# Side-chain changes in a minibinder against pyridoxamine 5'-phosphate oxidase

The target was pyridoxamine 5'-phosphate oxidase from Desulfarculaceae.

Target sequence: MSQNEIKEQIAQYLGSHPFINLATVTAQGAPQAHTVAFAAQGATVYFGTRQDTRKAANMLANPQVAYVVDQDQYAAFTEITGVQMEGVAGQVTDAQEIARANALYAAKFGESATITPSEQHIVFKIGPVRAYFLDYSKGFGHKDLVEY

Starting binder: MKSNTVRFGSLIVVVFDDDRYGPPFPLFAAFDEDGTLVWSDEDLARDYDLEKIGDNRYRLVPREQ

Predicted starting complex, target first:
């Protein structure tokens, strides 16, 4: 499969899962982990969080992030799939980009899922850098590497 | 408070529109197919209890302070 075909599979995978397991890094270089709901366009992830959270402080200080999307259980090992993503976080302040993020949230979660930045909430985007797509239906241990 | 329910495989995700602190912002809870709560936003659990009002339907009830 081509890089673009694998990137489309990643995009479909992100669209079919509600949460990412997000790794952030403190200003001192220590890793921390979080679970967040998200929406995506392609492999660009959007989510909102309170400004007084560890993940918000970490991403504002150090934009290097990673996340995993997978499943805890499978009916057979040949169904094992997952996305392992390396990315760059950034705050979203542009009104048109916020409107796009809201449209993605509404499409994924319904009209009740509106994200609007405020003094208490920050909208983040995670731009993709590199991903591994695990798909054991293509063979035991099958993994595709894509670069963005 | 408005809410919506969306299914992702075996997960049932309920999204609440929280407008207590200014512009609307979504809060999430996730349930398994038996109706057991398996995950929720930290902010949701801090400020609210969940009350079941029907099949896959819940409302947020503010915690007494």
């Amino acid at each position: 499969m081509s890089q673009n075909e694998i990137k489309e599979q990643i995009a479909q995978y992100l669209g079919s899962h509600p949460f990412i397991n997000l790794a952030t890094v403190t200003a001192q270089g220590a890793p921390q982990a979080h679970t967040v709901a998200f929406a995506a366009q392609g492999a660009t992830v959007y989510f909102g969080t309170r400004q007084d959270t560890r993940k918000a402080a970490n991403m504002l200080a150090n934009p290097q992030v990673a996340y995993v999307v997978d499943q805890d259980q499978y009916a057979a090992f040949t169904e094992i799939t997952g996305v392992q993503m390396e990315g760059v976080a950034g705050q979203v302040t542009d009104a048109q980009e916020i409107a796009r993020a809201n449209a993605l949230y509404a499409a994924k979660f319904g009209e009740s899922a509106t994200i609007t930045p405020s003094e208490q909430h920050i909208v983040f985007k995670i731009g993709p850098v590199r991903a591994y797509f695990l798909d054991y239906s293509k063979g035991f241990g099958h993994k595709d590497l894509v670069e963005y | 408070m408005k809410s919506n329910t969306v299914r992702f495989g075996s997960l049932i995700v309920v999204v609440f529109d929280d407008d207590r602190y200014g512009p609307p912002f979504p809060l999430f809870a996730a349930f398994d197919e038996d109706g057991t709560l398996v995950w929720s936003d930290e902010d949701l659990a801090r400020d609210y209890d969940l009350e079941k009002i029907g099949d896959n339907r819940y409302r947020l009830v503010p915690r007494e302070q």

All structures here were computed, and every binding outcome is a prediction, not a measurement.

Round 1. The binder change Tyr21Leu replaced a loop residue that only grazed the target's Gln120. Predicted affinity was essentially unchanged, and the starting design remained the parent sequence. Leu21 made no lasting contact with the target, which suggests that the tyrosine had contributed little in this setting.

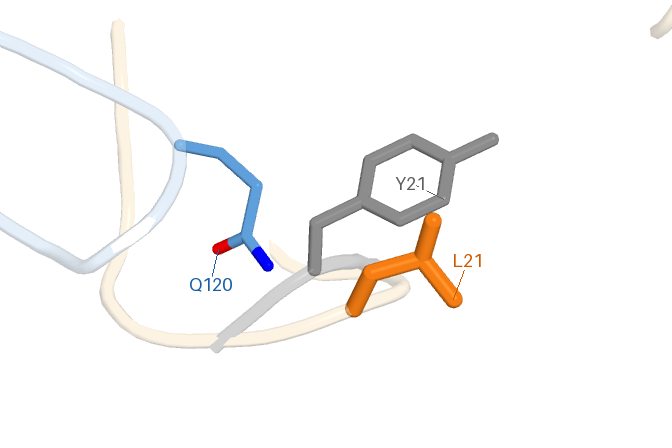
Tyr21Leu beside target Gln120, with the old side chain in gray, the new one in orange and target residues in blue. Here and below, any dashes link polar atoms that lie close in one sampled model; a bond that most other predictions lack is treated as absent in the text.

Round 2. Phe8Asn altered the binder's first strand, where the phenyl ring lay against target Ser16, His17, Pro18, Lys108 and Phe109. The predicted loss was large, and the change was dropped. The variant could not be placed reliably on the target. A small polar amide probably cannot replace a ring that spans the space between Pro18 and Phe109.

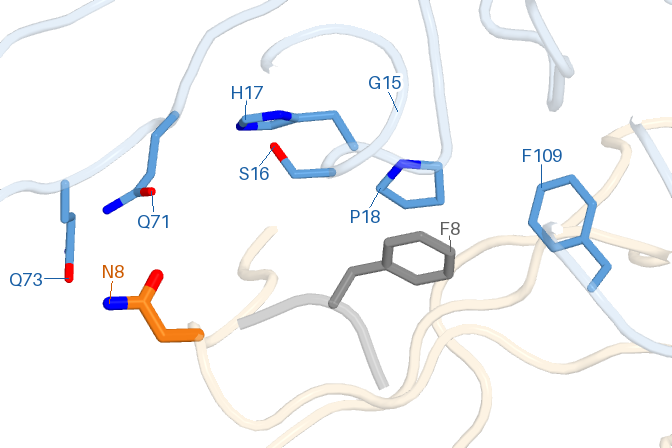
Phe8Asn laid onto the earlier pose, with target Ser16, His17, Pro18 and Phe109.

Round 3. Asn4Pro, Phe8Tyr and Pro23Thr were made together. Asn4 had hydrogen-bonded to the backbone of target Phe109, Phe8 sat beside that same residue, and Pro23 rested on target Thr116 and Ser118. Predicted affinity decreased sharply, so none was kept. No dependable binding mode emerged. Proline lacks asparagine's amide and tends to disrupt strands, but its effect could not be separated from the others.

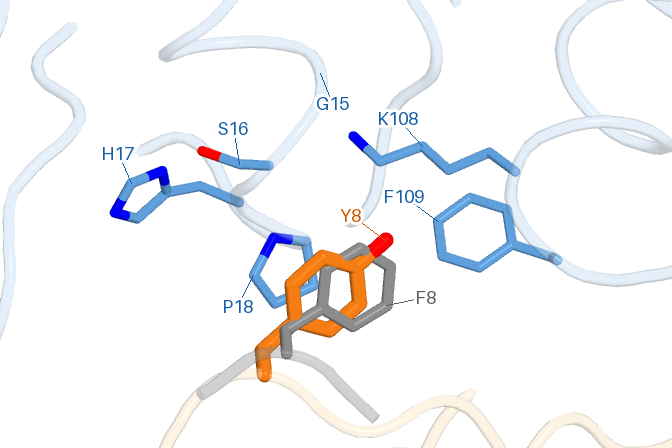
Phe8Tyr among target Ser16, His17, Pro18, Lys108 and Phe109.

Round 4. Asp43Glu lengthened an acidic side chain on the binder's helix that had formed a salt bridge with target Arg50. The variant was predicted to bind more tightly and became the parent sequence. Glu43 hydrogen-bonded to target Thr49 and the Arg50 backbone, lay against Arg50 and Thr53, and now made its salt bridge with Lys55. The extra methylene likely let the carboxylate reach more partners in this polar, basic patch.

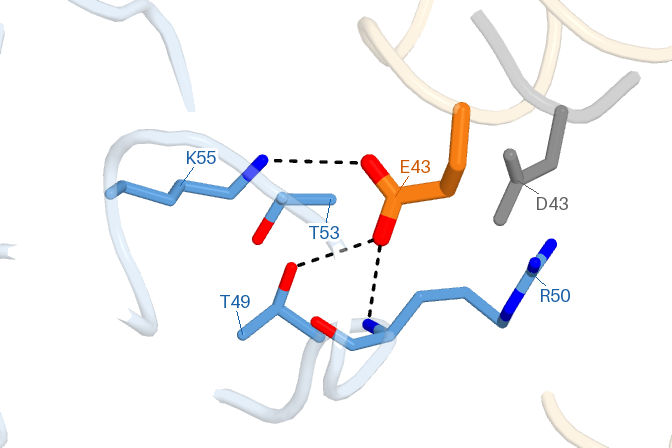
Asp43Glu with target Thr49, Arg50, Thr53 and Lys55.

Round 5. Next came Phe8Met, Phe25Met and Ala30Ser. Phe8 filled its site by target Pro18 and Phe109, Phe25 covered target Gly48, Ile115, Thr116 and His121, and Ala30 touched target Phe19. A large predicted loss followed, and the parent sequence stayed. The modelled placement was uncertain. Swapping flat rings for flexible chains while adding a hydroxyl beside Phe19 may have weakened several nonpolar contacts at once.

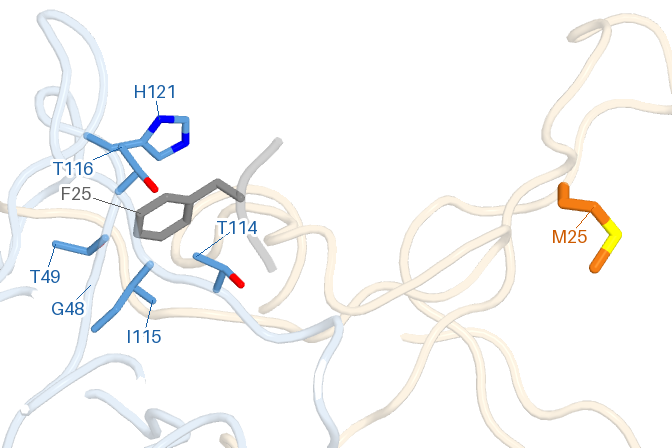
Phe25Met laid onto the earlier pose, near target Gly48, Ile115, Thr116 and His121.

Round 6. Pro26Leu was paired with Arg46Leu. Pro26, on the binder's third strand, nestled against target Tyr105, Ala113, Thr114 and Ile115, while Arg46 bridged to target Asp52 but also lay near the like-charged Arg50. The pair was predicted to bind much more weakly and was discarded. No convincing complex was obtained. Losing proline's compact shape, the salt bridge, or both could have been responsible.

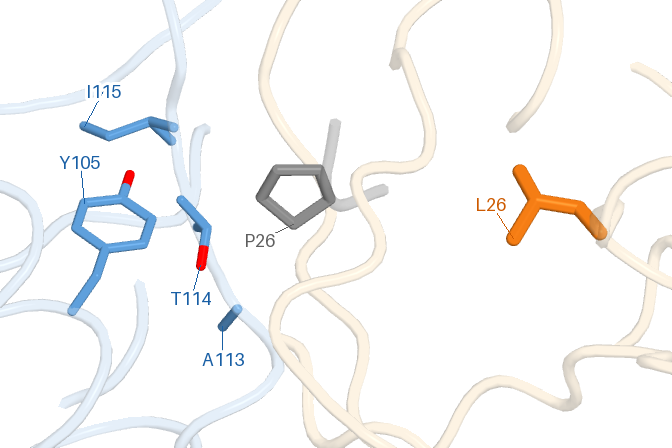
Pro26Leu laid onto the earlier pose, with target Tyr105, Ala113, Thr114 and Ile115.

Round 7. Phe25Tyr added a hydroxyl to the ring lying on target Gly48, Ile115, Thr116 and His121. Predicted affinity decreased, and the phenylalanine stayed. Tyr25 hydrogen-bonded to the Gly48 backbone but kept its packing only with His121, and binder Tyr21 lost touch with target Arg50 and Gln120. Here the new bond apparently did not repay the lost packing.

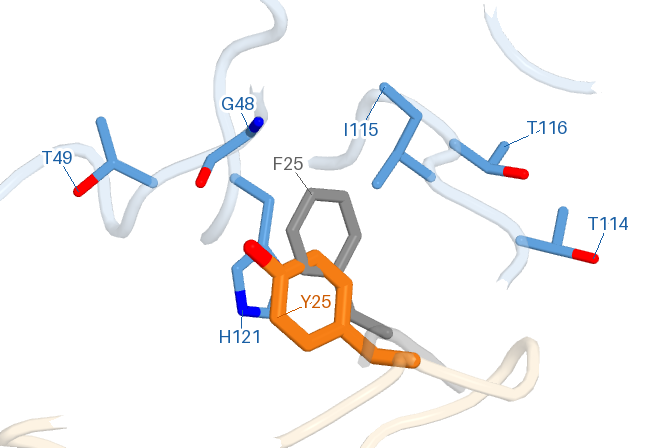
Phe25Tyr with target Gly48, Thr49, Ile115, Thr116 and His121.

Round 8. Val13Ala trimmed a residue on the second strand that leaned on target Pro18. This produced a large predicted loss and was not retained. The binder no longer had a well-defined position on the target. Valine may both fill space against Pro18 and support the binder's sheet, since beta-branched residues favor strands.

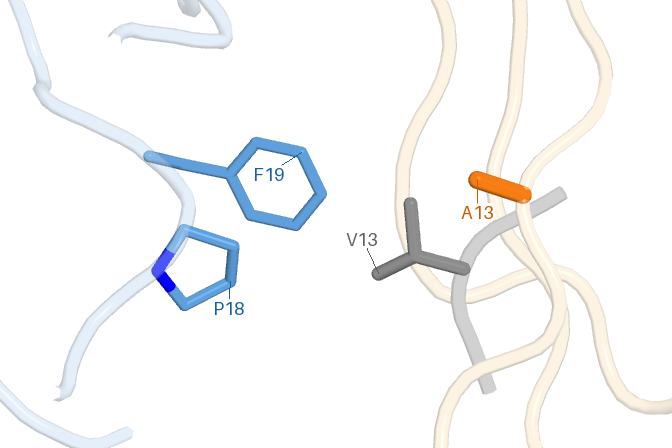
Val13Ala next to target Pro18 and Phe19.

Round 9. This round combined Tyr21Ser, Trp39Tyr and Glu42Gln. In the parent sequence, Tyr21 touched target Arg50 and Gln120, Trp39 covered target Phe19, Thr35 and Val36, and Glu42 formed salt bridges with target Arg54 and Lys55. Predicted affinity fell steeply, and all were dropped. The modelled complex was too uncertain to interpret. Aromatic surface and negative charge were removed together, so neither could be singled out.

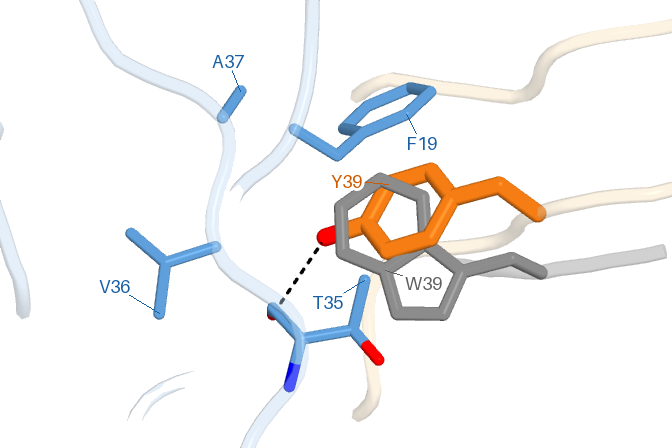
Trp39Tyr over target Phe19, Thr35, Val36 and Ala37.

Round 10. Asp17Thr and Ser40Ala both changed strand residues. Asp17 just brushed target Ser112, and Ser40 had no persistent target contact. The outcome was a predicted gain, and both entered the parent sequence. Thr17 still only skimmed Ser112, and Ala40 stayed clear of the target. Elsewhere, binder Pro23 settled on target Thr116 and Ser118 while binder Glu42 lost its salt bridges. These contacts did not clearly explain the gain, though threonine's preference for strands may have helped.

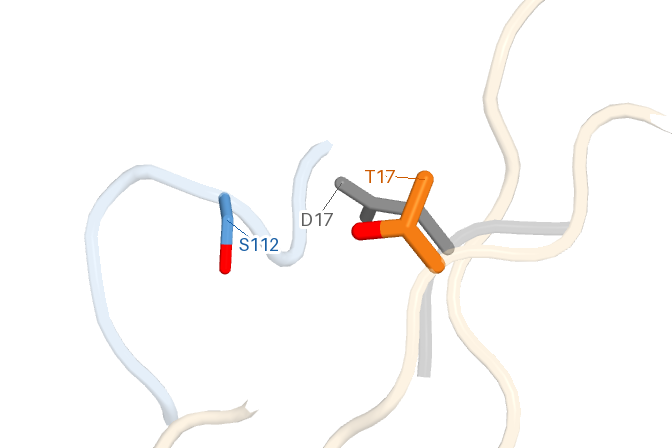
Asp17Thr beside target Ser112.

Round 11. Thr17Asn, Phe25Tyr and Arg46Pro were introduced together. Thr17 had been lightly touching target Ser112, Phe25 lay on target Gly48, Ile115 and His121, and Arg46 paired with target Asp52. This variant was predicted to bind more weakly and was set aside. Tyr25 kept the ring's packing and hydrogen-bonded to the backbones of Gly48 and Thr49, but Asn17 and Pro46 made no stable contacts. Binder Glu43 also let go of target Thr49, Thr53 and Lys55, possibly because proline distorted their shared helix.

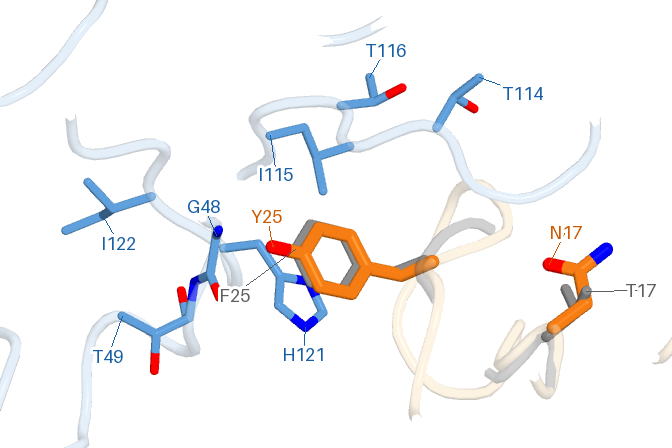
Phe25Tyr, from the variant also carrying Thr17Asn, with target Gly48, Thr49, Ile115 and His121.

Round 12. Phe8Tyr and Trp39Phe exchanged aromatics at the site between target Pro18 and Phe109 and at the patch formed by target Phe19 and Thr35, respectively. Predicted affinity decreased, leaving the parent sequence as it was. Tyr8 gained a hydrogen bond to the target's Lys108 backbone but lost its His17 contact, while Phe39 touched the same residues as the tryptophan. Either the added hydroxyl or the smaller ring might have carried the cost.

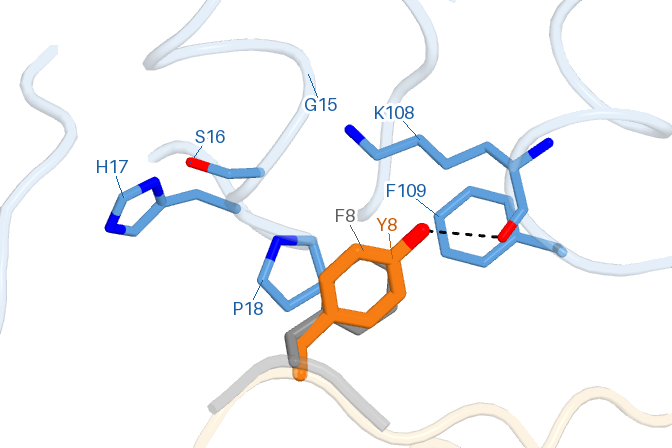
Phe8Tyr with target Ser16, His17, Pro18, Lys108 and Phe109.

Round 13. Leu11Phe enlarged a second-strand residue that sat on target Pro18 and Phe19. It gave a predicted loss and was not kept. Phe11 held both contacts and reached target Asp72, but binder Val13 lost a contact with Phe19. The ring may have crowded its neighbor while gaining little from a charged partner.

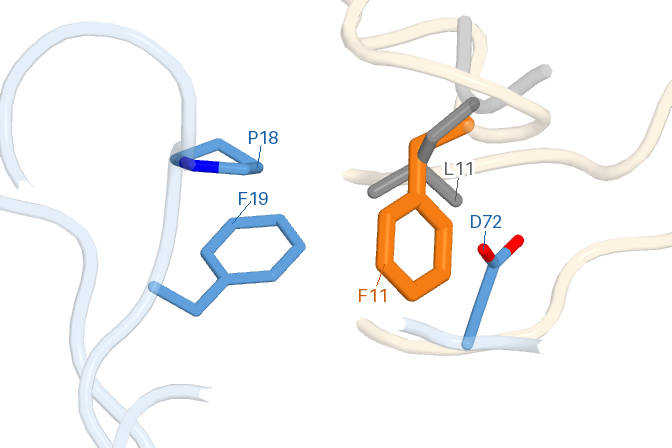
Leu11Phe with target Pro18, Phe19 and Asp72.

Round 14. The changes were Pro23Glu, Phe25Tyr and Glu42Asp. Pro23 had rested on target Thr116 and Ser118, Phe25 on target Gly48, Ile115 and His121, and Glu42 only fleetingly met target Arg54 and Lys55. Predicted affinity increased, and all three were carried forward. Glu23 kept the Thr116 contact, Asp42 had no steady partner, and Tyr25 retained the ring's packing while hydrogen-bonding to the Gly48 and Thr49 backbones. Binder Glu43 left target Thr49 and Thr53, forming a salt bridge with Arg50 and a hydrogen bond to His121. Since Tyr25 had featured in predicted losses in rounds 7 and 11, the gain is best credited to the combination.

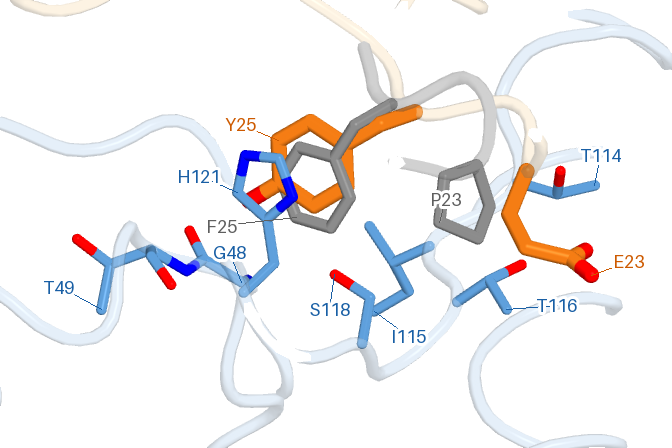
Phe25Tyr and Pro23Glu with target Gly48, Thr49, Ile115, Thr116, Ser118 and His121.

Round 15. Tyr21Gln replaced a residue that by now hydrogen-bonded to target Arg50 and lay against Gln120 and His121. The variant was predicted to bind more weakly, so tyrosine stayed. Gln21 made only glancing contact with Gln120. Unlike in round 1, the tyrosine was well engaged, which probably made it costlier to replace.

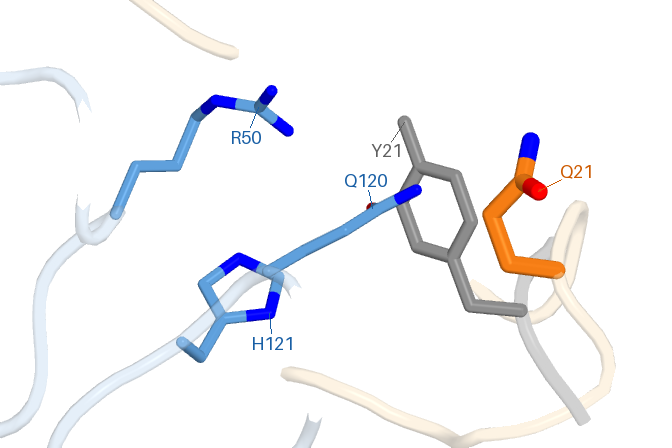
Tyr21Gln with target Arg50, Gln120 and His121.

Round 16. Val6Trp accompanied Tyr25His. Val6 had touched target Phe109, and Tyr25 had joined backbone hydrogen bonds at target Gly48 and Thr49 with packing on Gly48, Ile115 and His121. Predicted affinity dropped heavily, and neither was kept. Trp6 lay on target Phe109 and Gly110 and bonded to the Phe109 backbone, while binder Asn4 lost its bond there. His25 engaged only His121. Histidine was probably too short to reach the backbone, although the bulky tryptophan may have shared the blame.

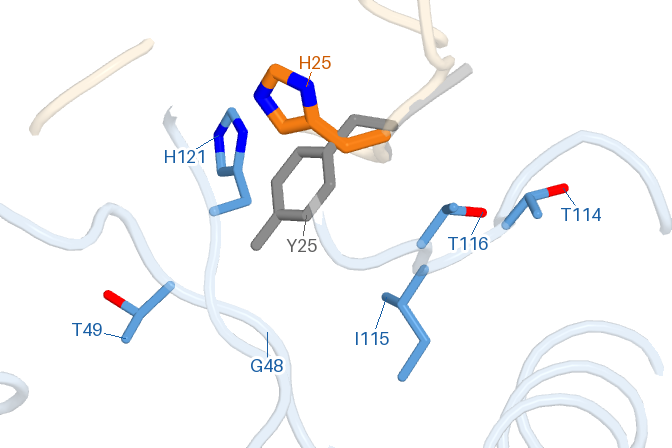
Tyr25His with target Gly48, Thr49, Ile115 and His121.

Round 17. Phe8Asn was combined with Pro24Met. Phe8 still spanned target Ser16, His17, Pro18, Lys108 and Phe109, whereas Pro24 scarcely touched target Thr114 and Thr116. The predicted loss was large, and the parent sequence stood. The binder shifted, bringing its Ser10 and Leu11 against target Asp72 and breaking the bond from Asn4 to target Phe109. Asn8 touched only Pro18, and Met24 had no lasting contact. Together with round 2, this suggests that Phe8 anchors the pose.

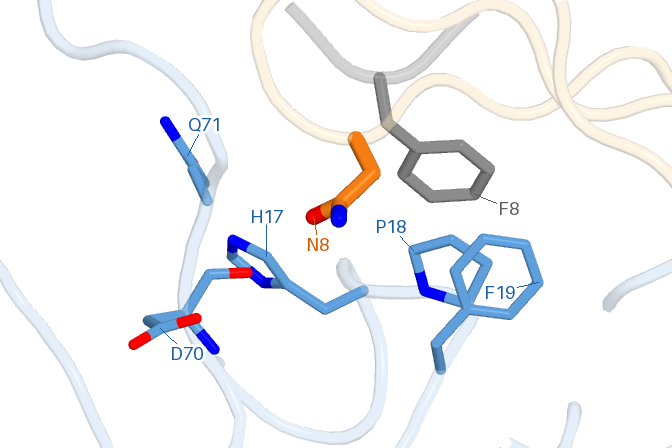
Phe8Asn with the old binder laid onto the new pose, near target His17, Pro18, Phe19, Asp70 and Gln71.

Round 18. Thr17Ile and Pro26Ile replaced, respectively, a residue now hydrogen-bonded to target Ser112 and the proline against target Tyr105, Ala113, Thr114 and Ile115. The variant was predicted to bind far more weakly and was discarded. Ile17 touched Ser112 without the hydrogen bond, while Ile26 kept proline's partners and added a backbone hydrogen bond to Thr114. The contacts hardly accounted for so large a loss. As in round 6, proline's rigidity may have mattered, but it was never replaced alone.

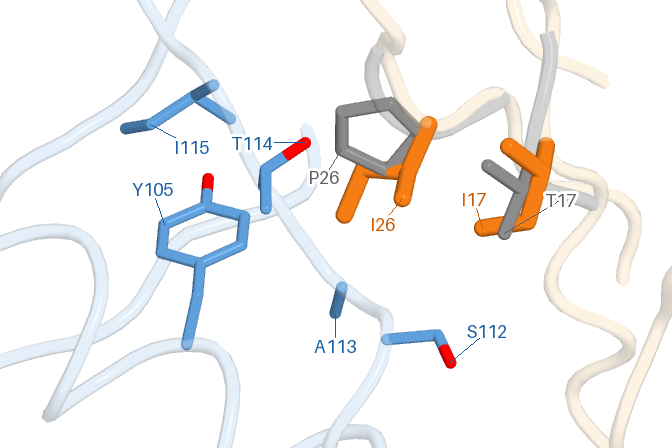
Pro26Ile and Thr17Ile with target Tyr105, Ser112, Ala113, Thr114 and Ile115.

The best design was the one from round 14, carrying Asp17Thr, Pro23Glu, Phe25Tyr, Ser40Ala, Glu42Asp and Asp43Glu. It was predicted to bind far more tightly than the starting binder, with a confidently modelled interface.

Final binder: MKSNTVRFGSLIVVVFTDDRYGEPYPLFAAFDEDGTLVWADDELARDYDLEKIGDNRYRLVPREQ

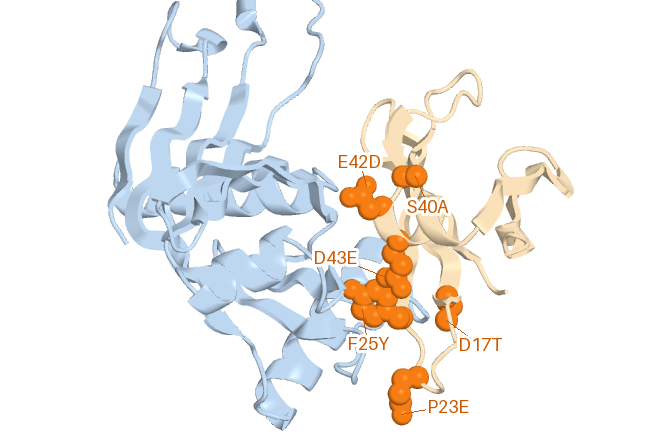
The final complex, with the target in pale blue, the binder in pale orange and side chains that differ from the start as orange spheres.

For this target, the predictions favor a nonpolar sheet face laid over its Pro18, Phe19, Tyr105 and Phe109. On the binder, the clearest preferences are phenylalanine at position 8, valine over alanine at 13, and leucine over phenylalanine at 11. Val6, Val15, Phe28 and Ala30 complete that face, though their individual contributions were not isolated. Pro26 and Trp39 look worth keeping, on the weaker evidence of combined changes.

Around the target's Gly48, Thr49, Arg50 and His121, the predictions favor side chains that both pack and make polar contacts. On the binder, that means glutamate at 43, tyrosine at 21, and a six-membered aromatic ring at 25, where tyrosine was part of a predicted gain only alongside Glu23 and Asp42. They argue against shrinking the nonpolar anchors or making them polar and, less firmly, against new prolines in the first strand or the helix. An added hydrogen bond was no guarantee of a predicted gain, especially when existing packing was lost with it.